# Side-chain changes in a minibinder against mouse testis-expressed protein 30

The target, testis-expressed protein 30 from Mus musculus: MSHTEVKLKIPFGNKLLDAVCLVPNKNIAYGIILTHGASGDMNLPHLMSLASHLASHGFFCLRFTCKGLNIVHRIKAYKAVLNYLKTSGEYKLAGVFLGGRSMGSRAAASVMCHTEPDDADDFVRGLICISYPLHHPKQQHKLRDEDLFRIKDPVLFVSGSADEMCEKNLLEKVAQKMQAPSKIHWIEKANHSMAVKGRSTNDVFKEINTQILFWIQEITEMDKK

The starting binder, 63 residues long: MTLEELLKEIQSDFDAFFDEEGKYFEKNPNPKKGEYTIEDFISDLLELIIESKVYLKTFLESQ

Predicted structure:
Amino acid sequence: MSHTEVKLKIPFGNKLLDAVCLVPNKNIAYGIILTHGASGDMNLPHLMSLASHLASHGFFCLRFTCKGLNIVHRIKAYKAVLNYLKTSGEYKLAGVFLGGRSMGSRAAASVMCHTEPDDADDFVRGLICISYPLHHPKQQHKLRDEDLFRIKDPVLFVSGSADEMCEKNLLEKVAQKMQAPSKIHWIEKANHSMAVKGRSTNDVFKEINTQILFWIQEITEMDKK
Amino acid sequence: MTLEELLKEIQSDFDAFFDEEGKYFEKNPNPKKGEYTIEDFISDLLELIIESKVYLKTFLESQ
Repeated sequence: MSHTEVKLKIPFGNKLLDAVCLVPNKNIAYGIILTHGASGDMNLPHLMSLASHLASHGFFCLRFTCKGLNIVHRIKAYKAVLNYLKTSGEYKLAGVFLGGRSMGSRAAASVMCHTEPDDADDFVRGLICISYPLHHPKQQHKLRDEDLFRIKDPVLFVSGSADEMCEKNLLEKVAQKMQAPSKIHWIEKANHSMAVKGRSTNDVFKEINTQILFWIQEITEMDKK
Repeated sequence: MTLEELLKEIQSDFDAFFDEEGKYFEKNPNPKKGEYTIEDFISDLLELIIESKVYLKTFLESQ
């Protein structure tokens, strides 16, 4: 019982985005925004598992649903959620990390590019990409990497080494060329859904969640004024 | 989760996607340069197809 769950609706044009916040029961300094990929919603088991794990370590966690939205509208929805947290005043966050899985991480990366250099206090602290879909299968000549090269704040990639949408050598080359400090954690033999033959779903989730927590803690410890 | 439940979730994802894109193209049947185009739609649809395929294949292999 380290946190409370708050359901809310966030205005997005003529619609309302469904969201759930996990609010730690102690002083809150940093938050994380998470969303799902092309399929599913905010209640995808891994997103729930990750949010619960981070909240139990004192991080505000917001998950939101943008079911059916294309990449352009997902970017706009993500911006609406970020602006809600920036202007709410309710939680007094010093900063947030943007994140998501698959198509959701593409949206988060794009938002990261547009908020980077116009604020003096750098409210967005970093980007977490789970199963970043660098390319479509067999289309390794057409990479979705333009926004990644514009990011300047830290980026964590957590990707499966058998992910057909993200060839290992290609993501390593992209990360090497990025201006941002970047880290890749490879889940050995994991596919795009983070399934690994011979490992339980919960075992894989534990590895991913541990790496994300550790990385966030490293960044927030370095974020001294 | 059962196979029937997974297929219903996949159907729901496709239904939501086509509903949103249908409304967009009804209002904007001839998108201009810089707007969301048919090529963008195909790219996003392919991403949904690929992700759905991965979940289904993973489920079937776990049986």

The site consisted mostly of target loops. The binder's first helix lay along target residues Lys67 to Asn70. Its second helix ran past target Ile71, Met103 and His136, crossed the Ala38 and Ser39 loop, and reached Asn191 to Ala195. The target presented several basic side chains here: Lys15, Lys67, Arg101, Arg106 and Arg144. Every structure and binding effect described below was predicted by computation, not measured.

1. Making Tyr36Ser, Leu46Gln and Glu51His in the starting binder sent predicted binding sharply down. Binder Tyr36 had rested against target Asn70 and Val72, and binder Leu46 against target His136. Binder Glu51 had paired with target Arg101 and hydrogen-bonded to target Ala38, Ser39 and Ser102. Histidine probably could not reproduce that carboxylate network, but the variant could not be placed reliably, and all three changes may have contributed.

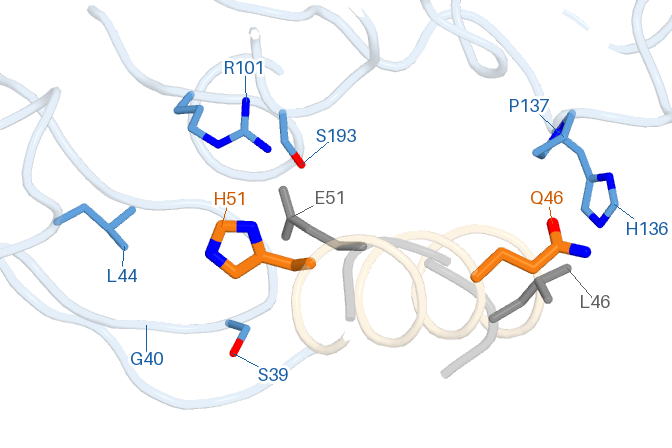
Glu51His and Leu46Gln near target Ser39, Arg101 and His136, with old side chains in gray, new ones in orange and target residues in blue. Throughout, dashed lines are the polar contacts of just the one model drawn; the text goes by what most predictions agree on, which may be fewer bonds.

2. The Tyr36Met, Glu51Thr variant was predicted to be a far weaker binder than the start. No dependable model of the complex emerged. Threonine is short and neutral, so it was unlikely to span target Arg101, Ser102 and the Ala38 loop as glutamate had. Methionine also removed the aromatic ring beside target Val72.

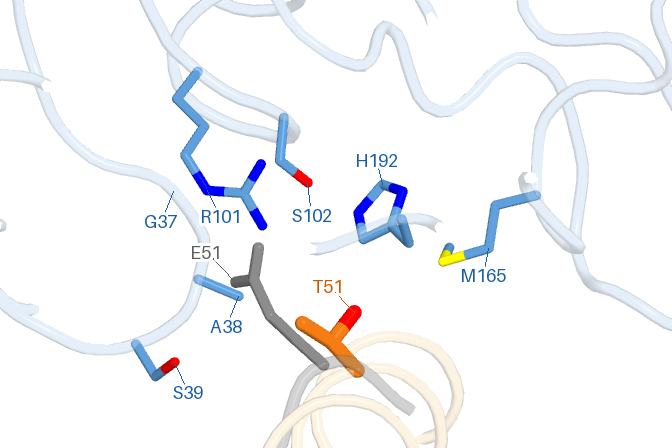
Glu51Thr beside target Ala38, Ser39, Arg101 and Ser102.

3. For the binder in complex with the target, Ser43Thr, Asp44Ser and Glu51Ser together greatly reduced computed affinity. Binder Ser43 had only grazed target His136 and Arg144, whereas binder Asp44 had hydrogen-bonded to the backbone of target Ile71. The new contacts could not be established, though losing two carboxylates against a basic site was a plausible cause.

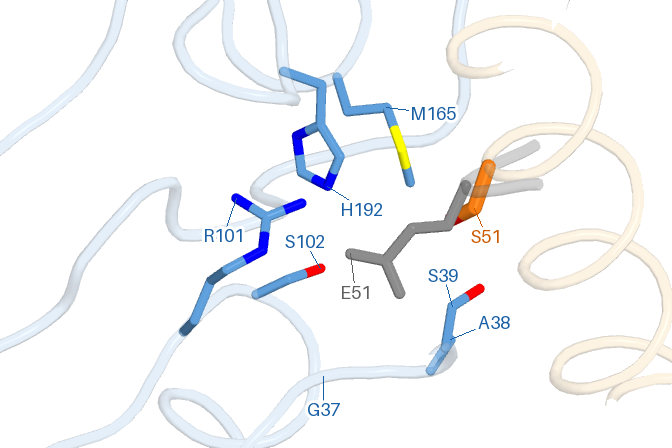
Glu51Ser among target Ser39, Arg101, Ser102 and His192.

4. Predicted binding after Glu20Lys, Asp44Phe and Glu51Asn was far weaker. Binder Glu20 had formed a salt bridge with target Lys15, which a lysine would be expected to repel. A phenylalanine side chain could not hydrogen-bond to target Ile71, and asparagine offered target Arg101 no charge. These remained inferences, since the binder's placement was uncertain.

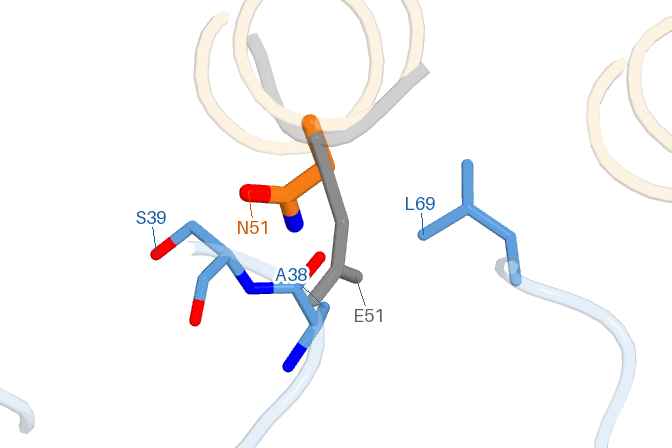
Glu51Asn near target Ala38, Ser39 and Leu69, with the old binder laid onto the new pose.

5. Thr58Asn left the binder, by prediction, about as potent as the best design so far. Toward the end of the second helix, threonine had hydrogen-bonded to target Asn191 and touched target Ala195. Asparagine kept the bond and exchanged the packing for another bond, to target Ser193. The trade appeared even, and the change was not kept.

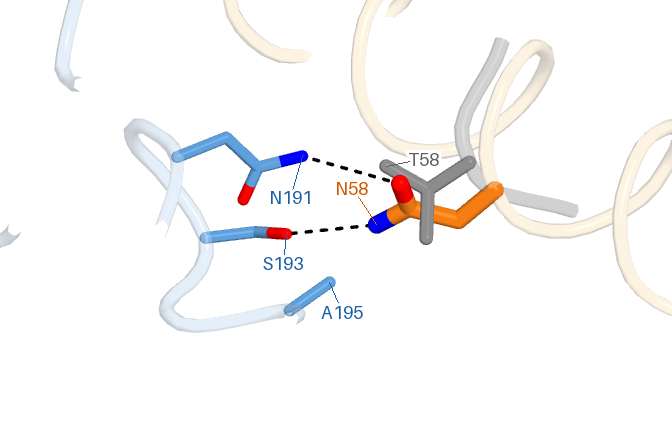
Thr58Asn beside target Asn191, Ser193 and Ala195.

6. Glu20Val, on examination, impaired modelled binding. In the first helix, glutamate had paired with target Lys15 and lain against target Gly68 and Leu69. Valine retained only the Leu69 contact, so it seemed to surrender a salt bridge with no added packing in return. Farther away, binder Glu51 lost its salt bridge to target Arg101.

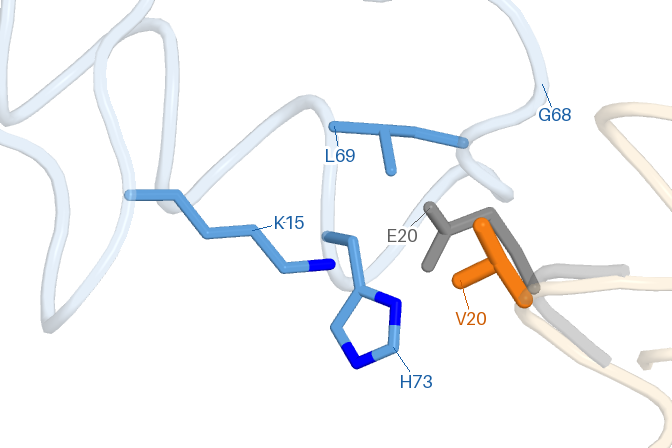
Glu20Val near target Lys15, Gly68, Leu69 and His73.

7. When Asp13Tyr, Phe17Asn and Asp44Phe were made, predicted binding fell steeply. Binder Asp13 had tied the first helix to target Lys67 by a salt bridge and to the backbone of target Gly40 by a hydrogen bond, while binder Phe17 had covered target Gly68. With binder Asp44 also replaced, both helices presumably lost polar anchors. The variant had no trustworthy bound arrangement.

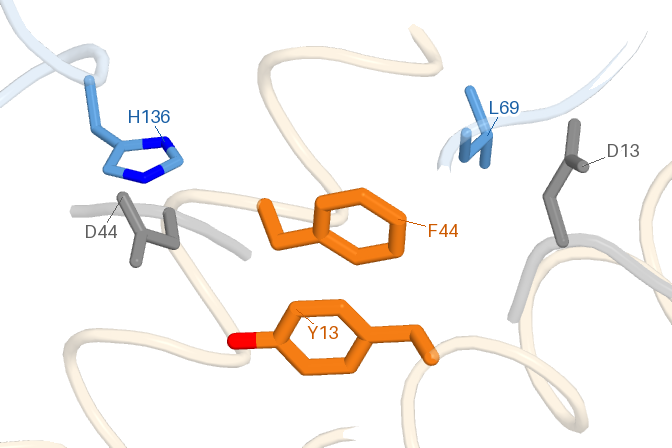
Asp44Phe and Asp13Tyr with target Leu69 and His136, the old binder superimposed on the new pose.

8. The Leu46Ile, Ile50Tyr, Val54Ala variant was modelled as a weaker binder than the best design so far. Along the second helix, binder Ile46 still met target His136 and binder Ala54 still met target Ser193. Binder Tyr50 retained target Pro137 but lost target Met165. A looser nonpolar fit may have been responsible, although no single change could be blamed.

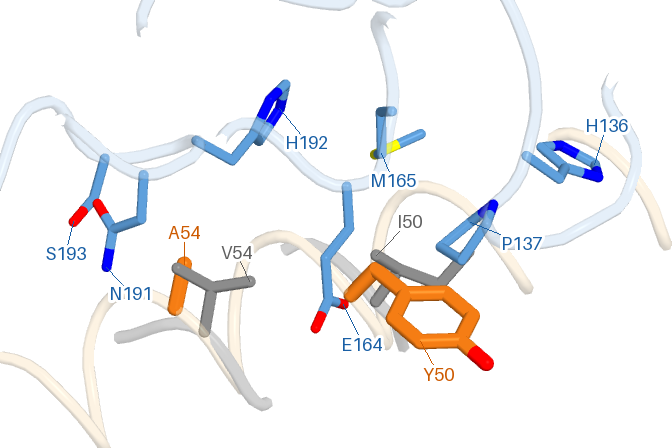
Ile50Tyr and Val54Ala facing target Pro137, Met165 and Ser193.

9. In the modelled complex, Val54His was an affinity-reducing change. Valine had touched target Ser193 alone, and histidine added target Asn191 and His192 and a hydrogen bond to target Glu164. However, binder Tyr55 came away from target Ser193, and binder Thr58 lost its bond to target Asn191. The larger ring may have gained contacts at its neighbours' expense. The starting design remained the best so far.

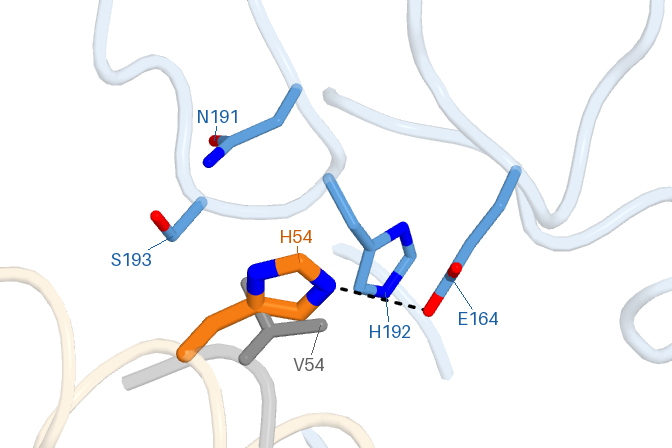
Val54His among target Glu164, Asn191, His192 and Ser193.

10. Computed binding after Ser43Asp was slightly stronger. Where serine on the second helix had scarcely reached the target, aspartate formed a salt bridge with target Arg144 and lay against target His136, hydrogen-bonding to it through both side chain and backbone. An added negative charge apparently suited this basic patch, although binder Glu51 lost one bond to target Ser39. Ser43Asp was carried forward.

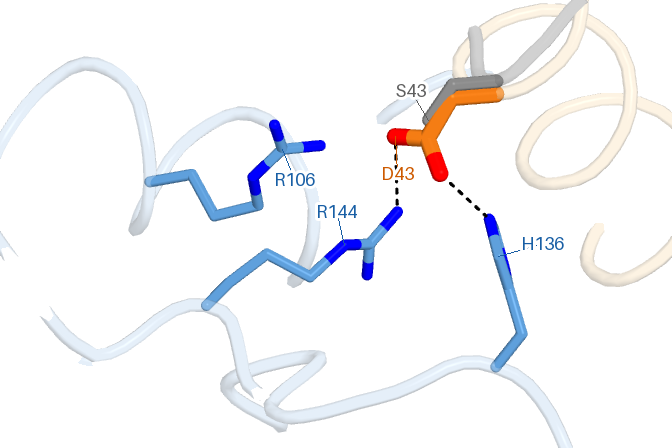
Ser43Asp beside target Arg106, His136 and Arg144.

11. Glu20Phe, Glu21Asn and Tyr55Asp rendered the binder far less potent, in prediction, than the best design so far. Binder Glu20 had paired with target Lys15, binder Glu21 had hydrogen-bonded to target Asn70, and binder Tyr55 had rested on target Ser39 and Ser193. With both helices altered and no reliable structure of the complex, the cause could not be located.

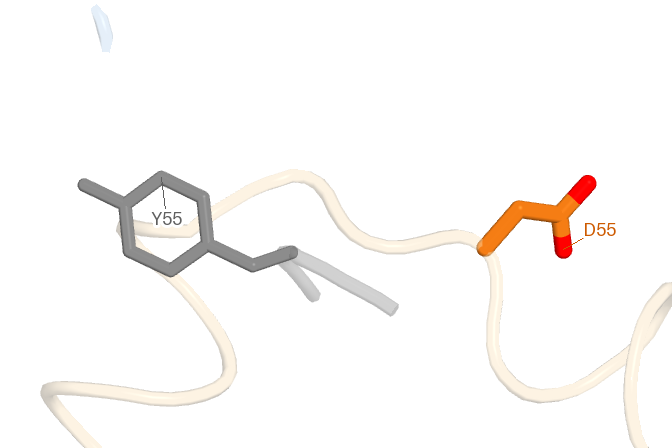
Tyr55Asp with the old binder laid onto the new pose and no target residue close enough to draw.

12. Ser12Glu, Asp44Asn and Leu48Ile, examined together, severely impaired predicted binding. Binder position 12 lost its hydrogen bond to target Lys67, and neighbouring Asp13 lost its hold on target Ser39, Gly40 and Lys67. Binder Asn44 bonded to target Arg106 instead of the target Ile71 backbone, while binder Ile48 kept target Ala38 and added Leu69. The new contacts seemingly did not repay the lost anchors.

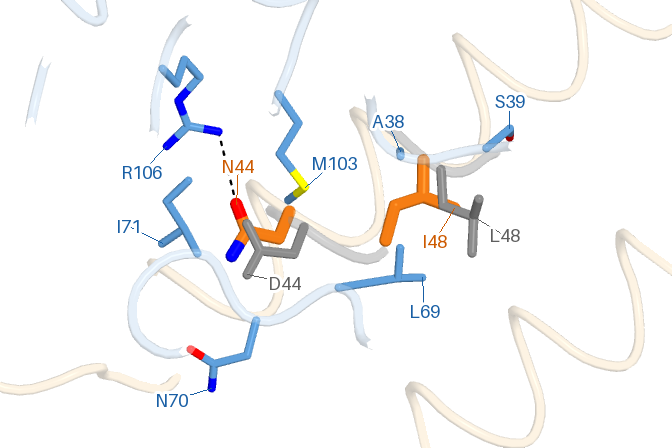
Asp44Asn and Leu48Ile near target Ala38, Leu69, Ile71 and Arg106.

13. Making Glu20Asn and Glu51Leu caused a large drop in computed binding. Leucine has roughly the bulk of glutamate, but its side chain could neither pair with target Arg101 nor hydrogen-bond to target Ala38, Ser39, Ser102 and His192. Asparagine also removed the charge facing target Lys15. No convincing complex was obtained, so the two losses could not be weighed separately.

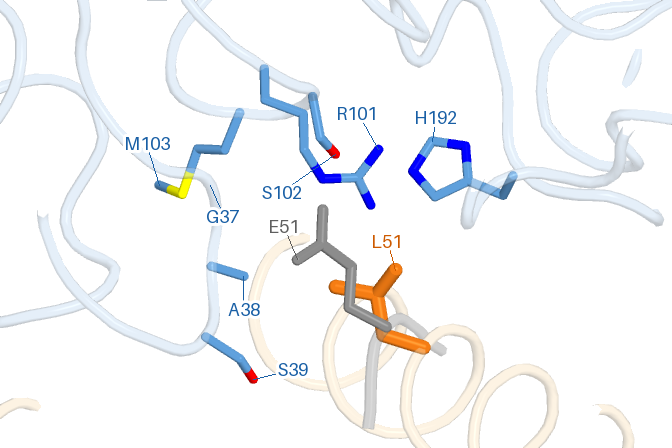
Glu51Leu among target Ala38, Ser39, Arg101, Ser102 and His192.

14. The Glu9Lys, Glu47Asp variant was predicted to be a stronger binder than the best design so far. Binder position 9 only brushed target Lys67, before and after. Binder Asp47 kept the salt bridges to target Arg106 and Arg144, gave up packing against target Pro133 and Met165, and gained a hydrogen bond to target His136 as binder Asp43 lost one. The shorter acid may have fitted better, but a contribution from Glu9Lys could not be excluded. Both changes were carried forward.

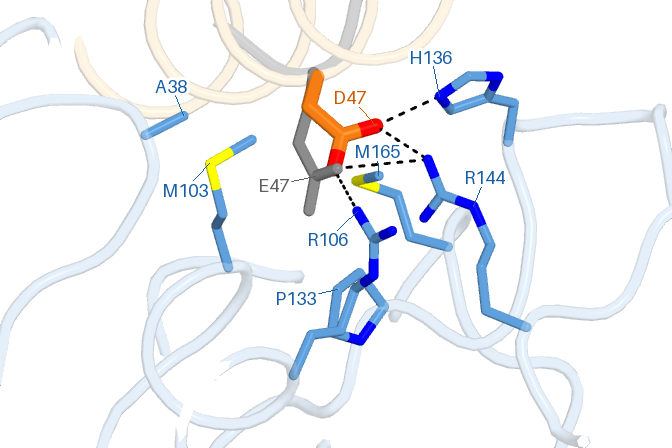
Glu47Asp with target Met103, Arg106, His136 and Arg144.

15. For the bound complex, Ser12Asp, Glu20Phe and Glu21Asn together enhanced predicted affinity. Binder Phe20 exchanged the salt bridge to target Lys15 for packing against target Gly68, Leu69 and His73, perhaps supplying the surface that valine had lacked. Binder Tyr24 also met target His73. Binder Asn21 preserved the hydrogen bond to target Asn70, while binder Asp12 lost the one to target Lys67. All three changes were kept. Two had appeared in trial 11, which cast suspicion on Tyr55Asp there, although the designs differed elsewhere too.

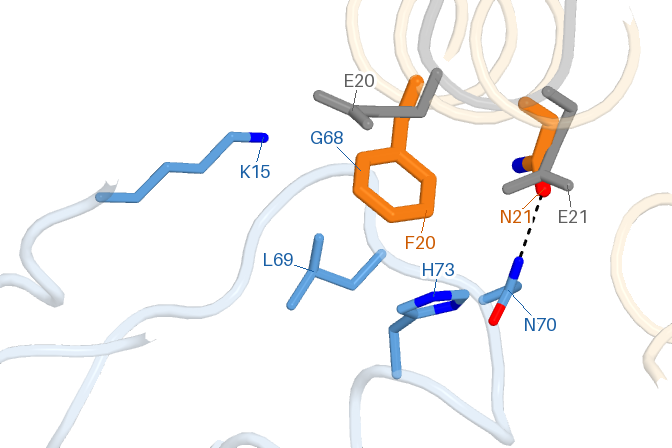
Glu20Phe and Glu21Asn near target Lys15, Gly68, Leu69, Asn70 and His73.

16. Modelled binding after Asp44Trp was weaker. Tryptophan still touched target Ile71 and Met103 and reached target Asn70 and Arg74, but the hydrogen bond to the Ile71 backbone disappeared. Binder Asn21 also lost its bond to target Asn70, and binder Asp47 its salt bridge to target Arg106. Extra bulk appeared a poor substitute for these polar links, and aspartate was retained.

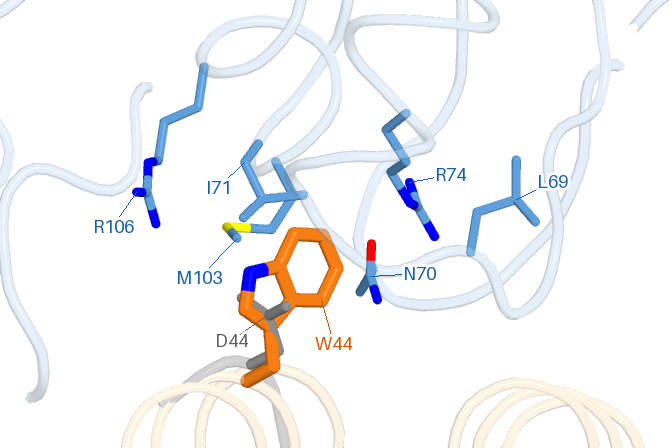
Asp44Trp against target Asn70, Ile71, Arg74 and Met103.

17. Ile50Tyr and Tyr55Glu left the binder about equal in predicted potency to the best design so far. Binder Tyr50 lost target His136, kept target Pro137 and Met165, and added target His192 and a hydrogen bond to target Glu164. Binder Glu55 replaced packing against target Ser39 and Ser193 with a hydrogen bond to Ser39, so an acid was tolerable at position 55 in this combination. Gains and losses may have cancelled, and neither change was kept.

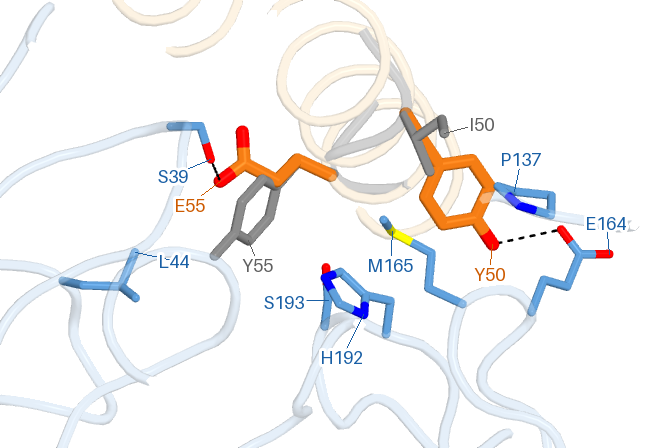
Ile50Tyr and Tyr55Glu near target Ser39, Pro137, Glu164, Met165 and Ser193.

The best design overall came from trial 15 and was predicted to bind far better than the start, with a confidently modelled interface. It carried Glu9Lys, Ser12Asp, Glu20Phe, Glu21Asn, Ser43Asp and Glu47Asp.

Its sequence was: MTLEELLKKIQDDFDAFFDFNGKYFEKNPNPKKGEYTIEDFIDDLLDLIIESKVYLKTFLESQ

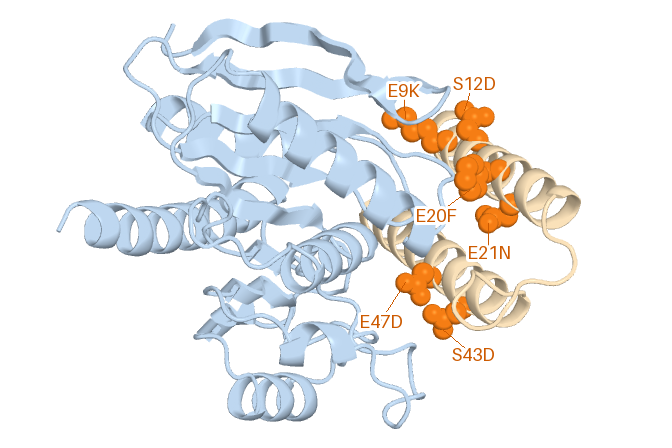
The whole final complex, with the target pale blue, the binder pale orange and side chains that differ from the start as orange spheres.

The predictions favored an acidic face on the binder's second helix. Aspartates at binder positions 43 and 47 together engaged target Arg106, His136 and Arg144, and binder Asp44 held the backbone of target Ile71. Binder Glu51 hydrogen-bonded to target Ala38, Ser39 and Ser102, and every variant lacking it fared far worse, though it was never changed alone. Around these acids, binder Leu46, Leu48, Ile50 and Val54 supplied nonpolar packing.

On the first helix, the favored design kept Asp13 against target Lys67, placed aromatic rings at positions 17, 20 and 24 along target Gly68 to His73, and offered target Asn70 a hydrogen-bonding partner at position 21. The predictions disfavored valine at binder position 20, tryptophan at 44 and histidine at 54. The last two suggested avoiding larger side chains that add contacts while displacing existing hydrogen bonds.